The target was UPF0225 protein F9K25_04390 from Pseudomonadota, or possibly one domain of it.

Target sequence: MNAGSACPCDLGKAYAACCGPYLDHAQRPATAEALMRSRYSGYVLARKDYLLRTWHESTRPGALDLNDAGTVRWLGLKILRTEAGGPDDARGVVEFVARYKVGGKAHRLHETSRFVREGGQWFYLDGA

Starting binder sequence: RSRKERREEVMKYLMERLRERGASEEEIRAFWLLFQFGLANMSPEKMEEFFERFVRQHFEEDEE

In silico complex, binder last:
């Protein structure tokens, strides 16, 4: 992803000013929402190592198969709500809609994701 | 059997149900990719809910 490109997570920011620091430069998201957005960008860009290392070990899959990730064309992300997940919280919830295309037809993925903060770092836990 | 093995078994079953409904290989691949979108250690109940939403959106629901 070029640094000047729009970030996939749809905050209207350039990638380098949004998710790029997390995906490319080992910076840690300070909130559950920031982690969620960065993980969405990680799926768009097929960054499986990032997705695995930000996954809580209790729920982490042994591997991700992102071959042919282009089968799903991501169209955007909208955060609907958050519950806790601030810089000093231990837990967070993020509800979102991700839009995507398969075979020329648009669809929505509507999910509620749980997050935990351990050792000063946010991790994805699971979907609710 | 392990949780990973059980999950893989349920996933294979759900992908076969998609084939029985006439899903293309592209649609089956999309199901697998979307399932991996943060959903990997779902309970069987949650896997079935995801399957039902996918079927509704991709085969039954009109999207514009």
């Amino acid at each position: 992803m070029n640094a000047g490109s729009a970030c996939p997570c749809d905050l209207g920011k350039a990638y380098a000013a949004c998710c790029g620091p997390y995906l490319d430069h080992a910076q840690r998201p300070a909130t559950a929402e920031a982690l969620m957005r960065s993980r969405y960008s990680g799926y768009v860009l097929a960054r499986k190592d990032y997705l695995l290392r930000t996954w809580h070990e209790s729920t982490r899959p042994g591997a991700l198969d992102l071959n042919d990730a282009g089968t799903v064309r991501w169209l955007g992300l909208k955060i609907l709500r958050t519950e806790a997940g601030g810089p000093d919280d231990a837990r967070g919830v993020v509800e979102f809609v991700a839009r995507y295309k398969v075979g020329g037809k648009a669809h929505r993925l509507h999910e509620t994701s749980r997050f935990v903060r351990e050792g000063g770092q946010w991790f994805y836990l699971d979907g609710a | 059997r392990s949780r990973k093995e059980r999950r893989e078994e349920v996933m294979k079953y759900l992908m076969e149900r998609l084939r029985e409904r006439g899903a293309s290989e592209e649609e089956i691949r999309a199901f697998w990719l979307l399932f991996q979108f943060g959903l990997a250690n779902m309970s069987p109940e949650k896997m079935e809910e995801f399957f039902e939403r996918f079927v509704r959106q991709h085969f039954e629901e009109d999207e514009e």

All structures and all changes in binding described here were computed predictions, and none was checked by experiment.

The first trial combined L33Y, F37E and A40S and was computed to be unfavorable. The variant could not be placed reliably on the target. In the parent, Phe37 of the binder's second helix had sat among the target's Met36, Tyr40, Tyr43, Trp74, Phe96 and Leu109. Burying a charge there was probably costly, though the accompanying swaps may have contributed.

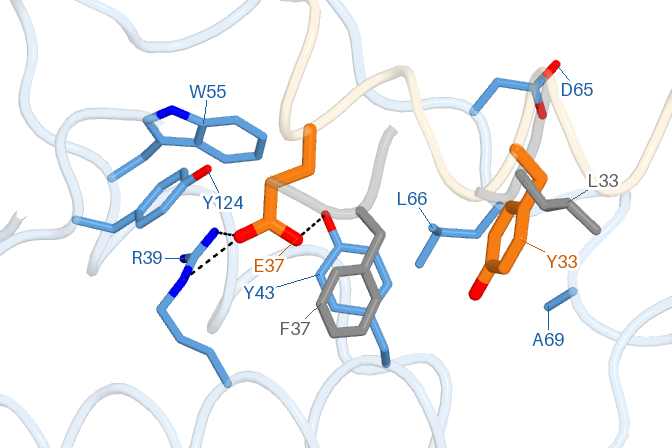
F37E and L33Y near target Tyr43, Leu66 and Ala69, with old side chains in gray, new ones in orange and target residues in blue. Only one of the repeated predictions is pictured each time, with dashes for its possible hydrogen bonds; the text follows the consensus of the predictions, so the two can differ.

Q36F with A40P was expected to give a weaker binder, again without a dependable pose. Binder Gln36 had hydrogen-bonded to the backbone of target Asp65, which a phenylalanine side chain cannot do, and the loop residue Ala40 had rested against target Trp55.

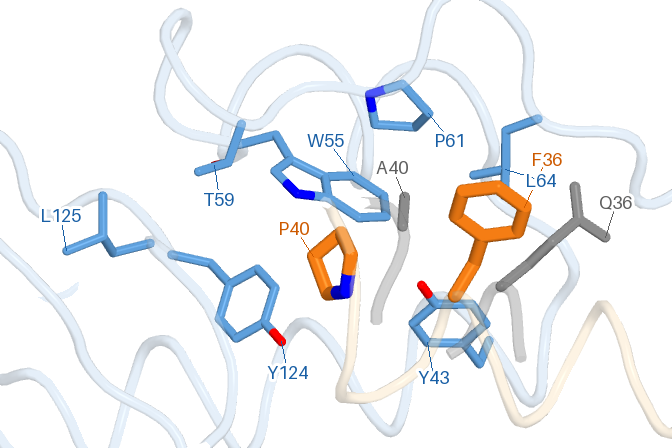
Q36F and A40P beside target Tyr43, Trp55 and Leu64.

A40P returned alongside D62S, and this pair was computed to be favorable, becoming the parent. Neither new loop residue held a steady contact, and binder Lys46 lost its hydrogen bond to target Ala128, so contacts did not explain the gain. Proline may have stiffened the loop, but its contribution was not isolated.

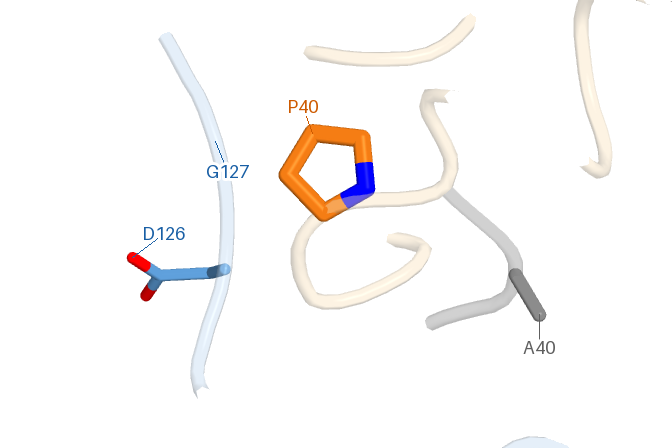
A40P near target Asp126 and Gly127, with the old binder laid onto the new pose.

The single swap L39G was expected to strengthen binding and was carried forward. Leucine had made no lasting contact from this loop, whereas glycine grazed the target's Trp55 and Tyr124. Removing the side chain perhaps let the backbone settle closer.

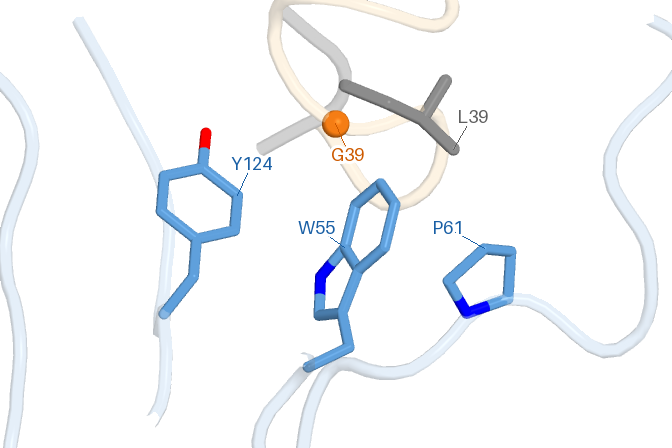
L39G near target Trp55, Pro61 and Tyr124.

W32R, in the second helix, was computed to be strongly unfavorable. Tryptophan had lain against target Asp65 and hydrogen-bonded to it. Arginine formed a salt bridge instead, but binder Leu33 and Gln36 lost packing against target Leu66 and Asp65, respectively. Charge pairing apparently could not replace a broad ring that supported its neighbors.

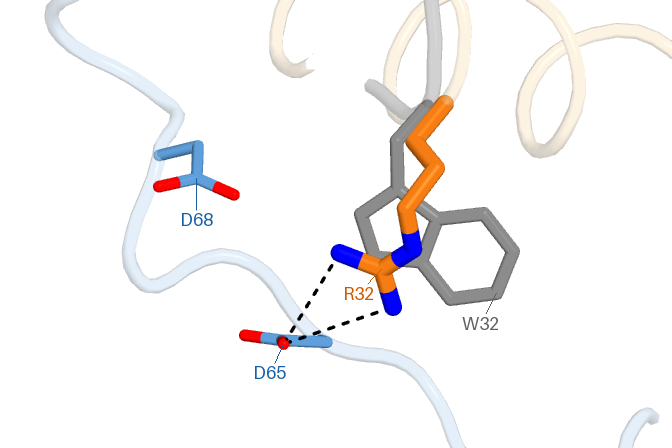
W32R beside target Asp65 and Asp68.

A much weaker binder was expected from A30S, F37Y and R53E, and no reliable pose emerged. Binder Ala30 had touched target Val102, while Arg53 had no steady partner. The hydroxyl added at position 37 may have suited its hydrophobic pocket poorly, although the three effects were inseparable.

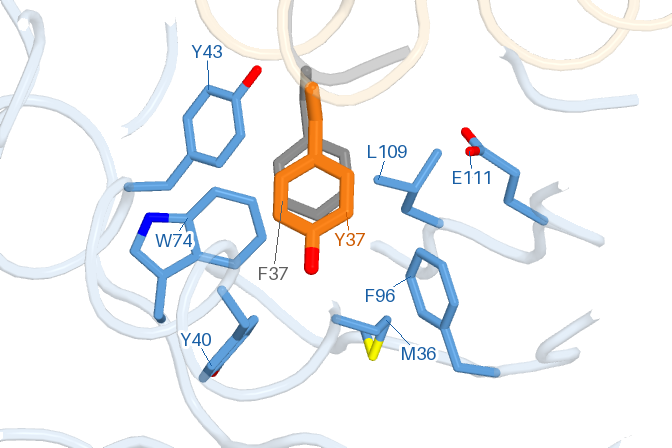
F37Y among target Tyr40, Tyr43, Trp74, Phe96 and Leu109.

Q57E, in the third helix, was computed to be favorable and joined the parent. Glutamate kept glutamine's hydrogen bond to the backbone of target Arg108, added a backbone hydrogen bond with His107, and nestled against both. Its negative charge plausibly suited this basic stretch, though no salt bridge appeared.

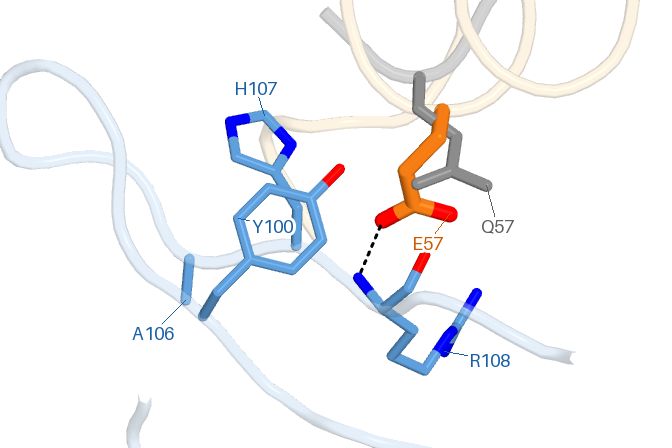
Q57E beside target His107 and Arg108.

Together, L34V, K46H and F54Y were expected to weaken binding greatly. At binder position 34, valine kept target Tyr100 and reached Val72 and Leu109, but gave up leucine's contact with Trp74. Positions 46 and 54 stayed peripheral, and binder Asn41 lost its hydrogen bond to target Arg60. The shorter, branched valine may have fitted the helix and the aromatic surface less well.

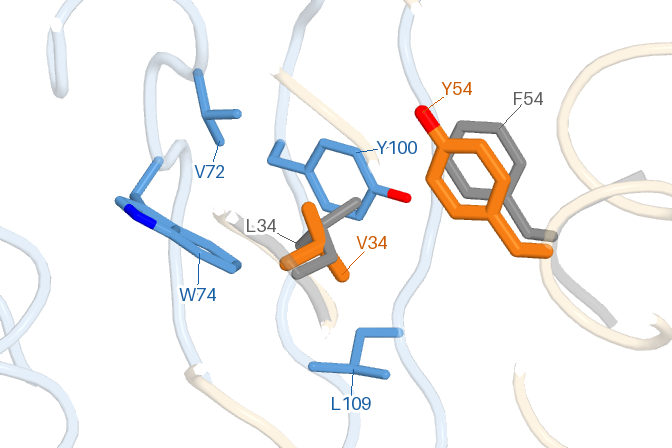
L34V and F54Y near target Val72, Trp74, Tyr100 and Leu109.

W32Y on its own was computed to be unfavorable. Tyrosine still leaned on target Asp65 but lacked tryptophan's hydrogen bond, a likely cause of the decline in this setting.

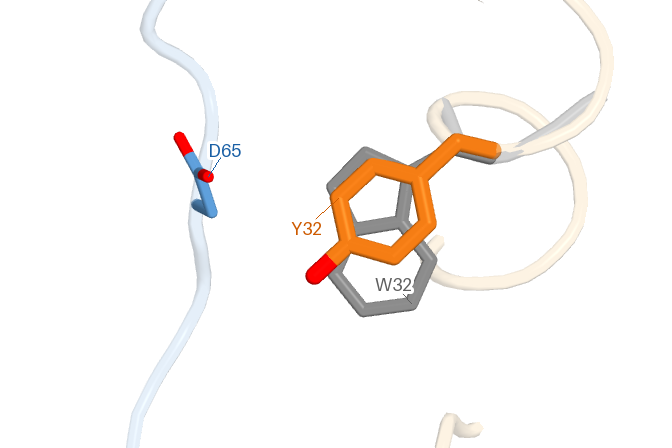
W32Y beside target Asp65.

The trial of N41F, F54I and E57Q produced what was expected to be a far weaker binder. Phenylalanine could not reproduce binder Asn41's hydrogen bonds to the backbone of target Thr59 and Arg60. Ile54 lost a faint contact with target Tyr100, and Gln57 only brushed His107 and Arg108. The pose shifted and binder Trp32 parted from Asp65, so the damage extended beyond the swapped sites.

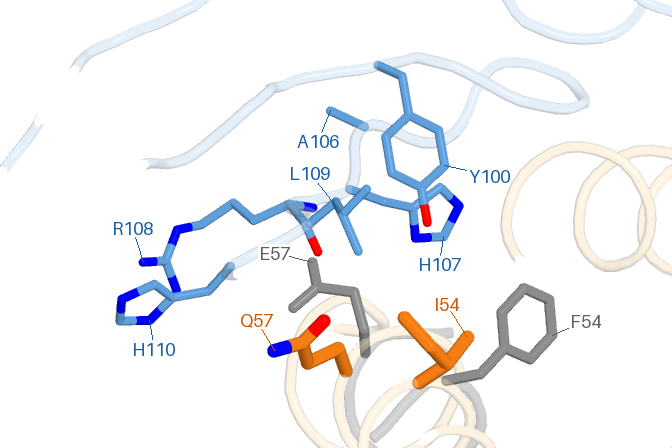
E57Q and F54I near target Tyr100, His107 and Arg108.

F59V was computed to be highly unfavorable. Neither side chain at this third-helix position steadily touched the target, yet binder Gly38, Asn41 and Glu57 lost hydrogen bonds to target Tyr124, Arg60 and His107, respectively. Phenylalanine may have braced the binder's own fold, keeping distant interface residues aligned.

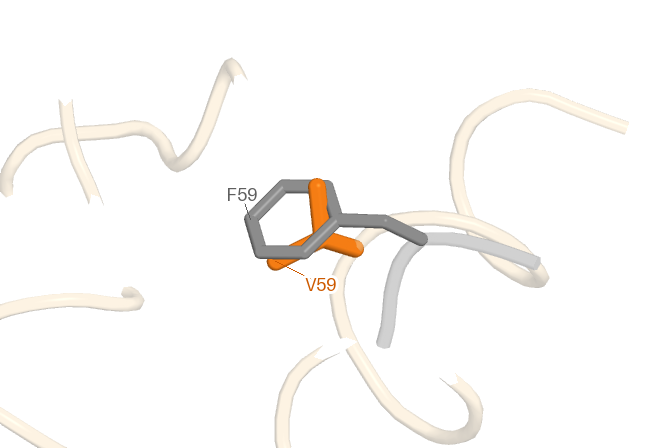
F59V, with the old binder laid onto the new pose and no target residue near enough to draw.

Binding was expected to be much weaker with Q36N, F54V and H58I. The shorter Asn36 touched target Trp55 and Leu64 but lacked the hydrogen bonds to Tyr43 and Asp65, and Val54 had no steady contact. Ile58 merely skimmed target His107, where histidine had hydrogen-bonded to both it and Tyr100. The pose moved, and new contacts elsewhere apparently did not offset these polar losses.

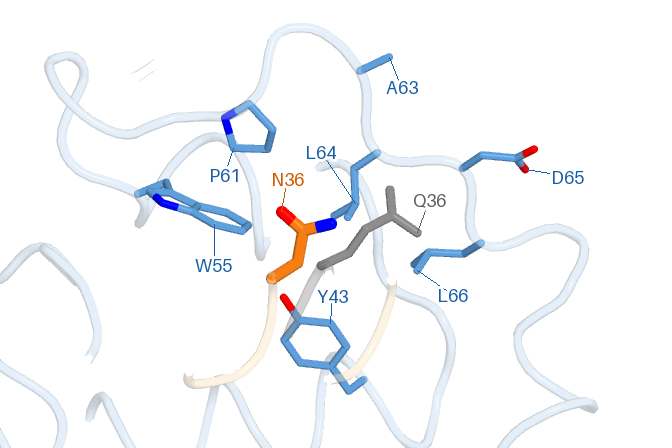
Q36N among target Tyr43, Trp55, Leu64 and Asp65.

The combination of W32Y, Q36H and G38A was computed to be favorable and became the parent. In a shifted pose, Tyr32 hydrogen-bonded to the backbone of target Asp65. His36 gave up Asp65 but retained the backbone hydrogen bond with Tyr43 and lay against Trp55, Pro61 and Leu64. Ala38 traded glycine's bond with target Tyr124 for contact with Glu111, and binder Lys4 in the first helix reached the target's loop at Glu57 to Thr59. Since W32Y alone had been unfavorable, the benefit presumably depended on one or both companions.

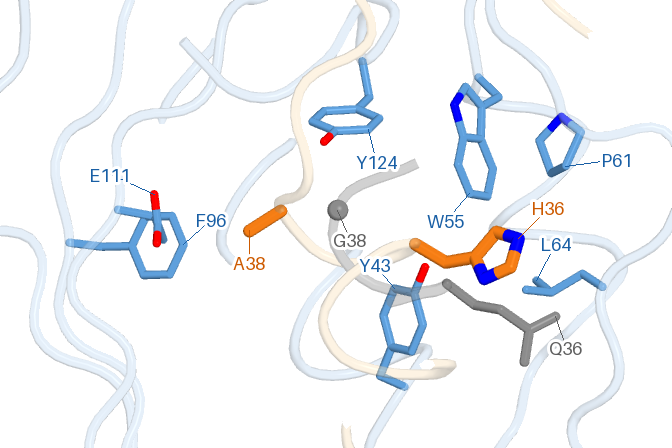
Q36H and G38A near target Tyr43, Trp55, Pro61, Leu64 and Glu111.

E27G, L34F and R53I were computed to be very unfavorable as a set, leaving the pose uncertain. Glycine may have loosened the second helix, and phenylalanine may have crowded target Trp74 and Tyr100 where leucine had fitted. Isoleucine could not maintain the salt bridge that binder Arg53 by then made with target Glu111.

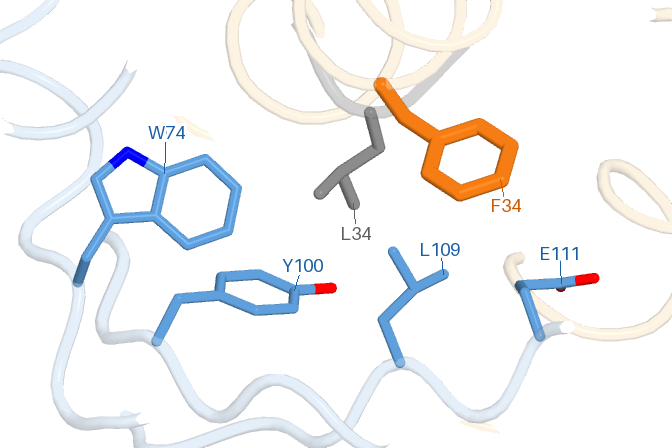
L34F near target Trp74 and Tyr100, with the variant laid onto the earlier design's pose.

With R29Q and H36I, a weaker binder was expected. Gln29, in the second helix, still touched target Asp68 and Thr71 but lost arginine's salt bridge and hydrogen bond to Asp65. Ile36 stayed with target Tyr43 and Trp55 while releasing Pro61 and Leu64. Either loss could have accounted for the result.

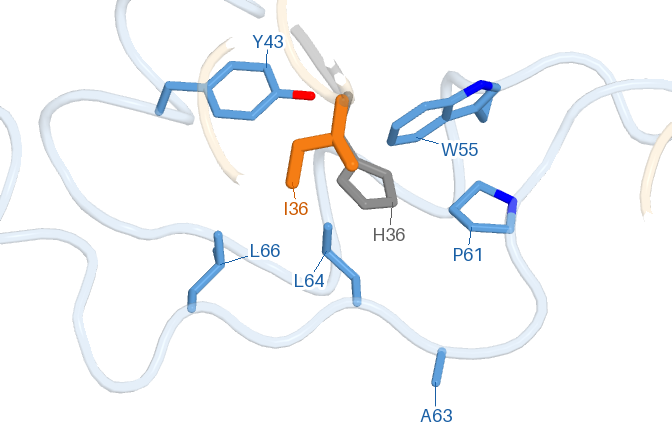
H36I among target Tyr43, Trp55, Pro61 and Leu64.

K4R with P40G was computed to be unfavorable. Arginine bonded to the backbone of target Arg60 instead of Glu57, moving along that loop to Pro61 and Gly62. Gly40, like proline, had little contact, but binder Phe37 lost its backbone hydrogen bond with target Tyr124 and Asn41 left Asp126. A more flexible binder loop was one possible explanation.

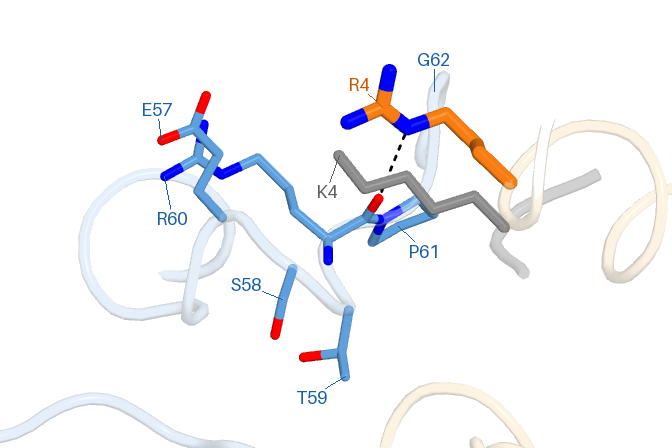
K4R along the target loop from Glu57 to Gly62.

F37I, N41Q and E57L were expected to yield a much weaker binder. Isoleucine reached target Tyr43, Trp74 and Leu109 but not Met36, Tyr40, Phe96 or Ala98, suggesting an underfilled pocket. Gln41 preserved asparagine's contacts, while Leu57 lost glutamate's hydrogen bonds with target His107 and Arg108.

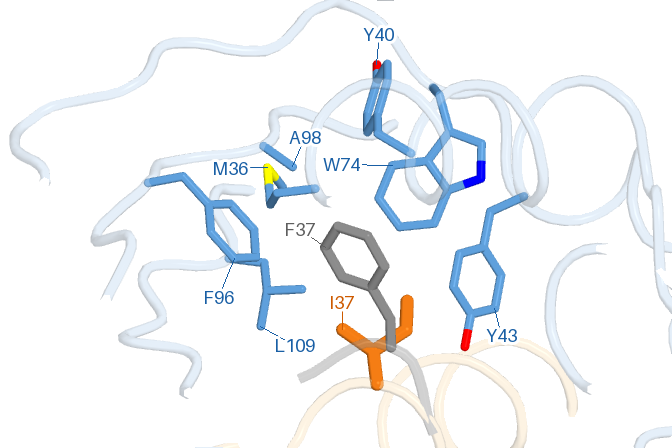
F37I among target Met36, Tyr40, Tyr43, Trp74, Phe96 and Leu109.

The best design overall carried W32Y, Q36H, G38A, L39G, A40P, Q57E and D62S. It was expected to be a far stronger binder than the start, and its interface was predicted with confidence.

Final binder sequence: RSRKERREEVMKYLMERLRERGASEEEIRAFYLLFHFAGPNMSPEKMEEFFERFVREHFEESEE

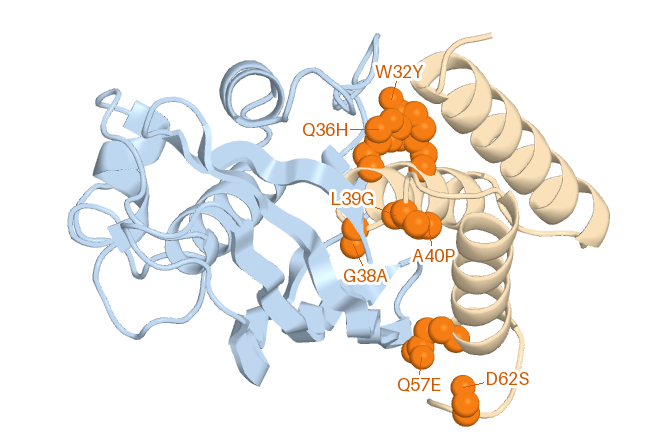
The whole final complex, with the target in pale blue, the binder in pale orange and side chains that differ from the start as orange spheres.

The predictions favored an interface centered on binder Phe37, filling the hydrophobic pocket around target Tyr43, Trp74 and Phe96, with Leu34 against Trp74 and Tyr100. Variants replacing either fared worse, though always alongside other swaps. At target Asp65, they favored Arg29 and a hydrogen-bonding aromatic at binder position 32: tryptophan, or tyrosine when accompanied by His36 and Ala38.

The binder's loop did best with Gly39, Pro40 and Asn41, and Lys4 added a hold on the target's loop around Thr59. The third helix favored polar partners: Glu57 for target His107 and Arg108, His58 for Tyr100, and Arg53 for Glu111. The predictions argued against putting polar or smaller side chains in the central pocket, arginine at binder position 32, or hydrophobic residues in place of these polar partners. They also argued against shrinking binder Phe59, which mattered without steadily touching the target.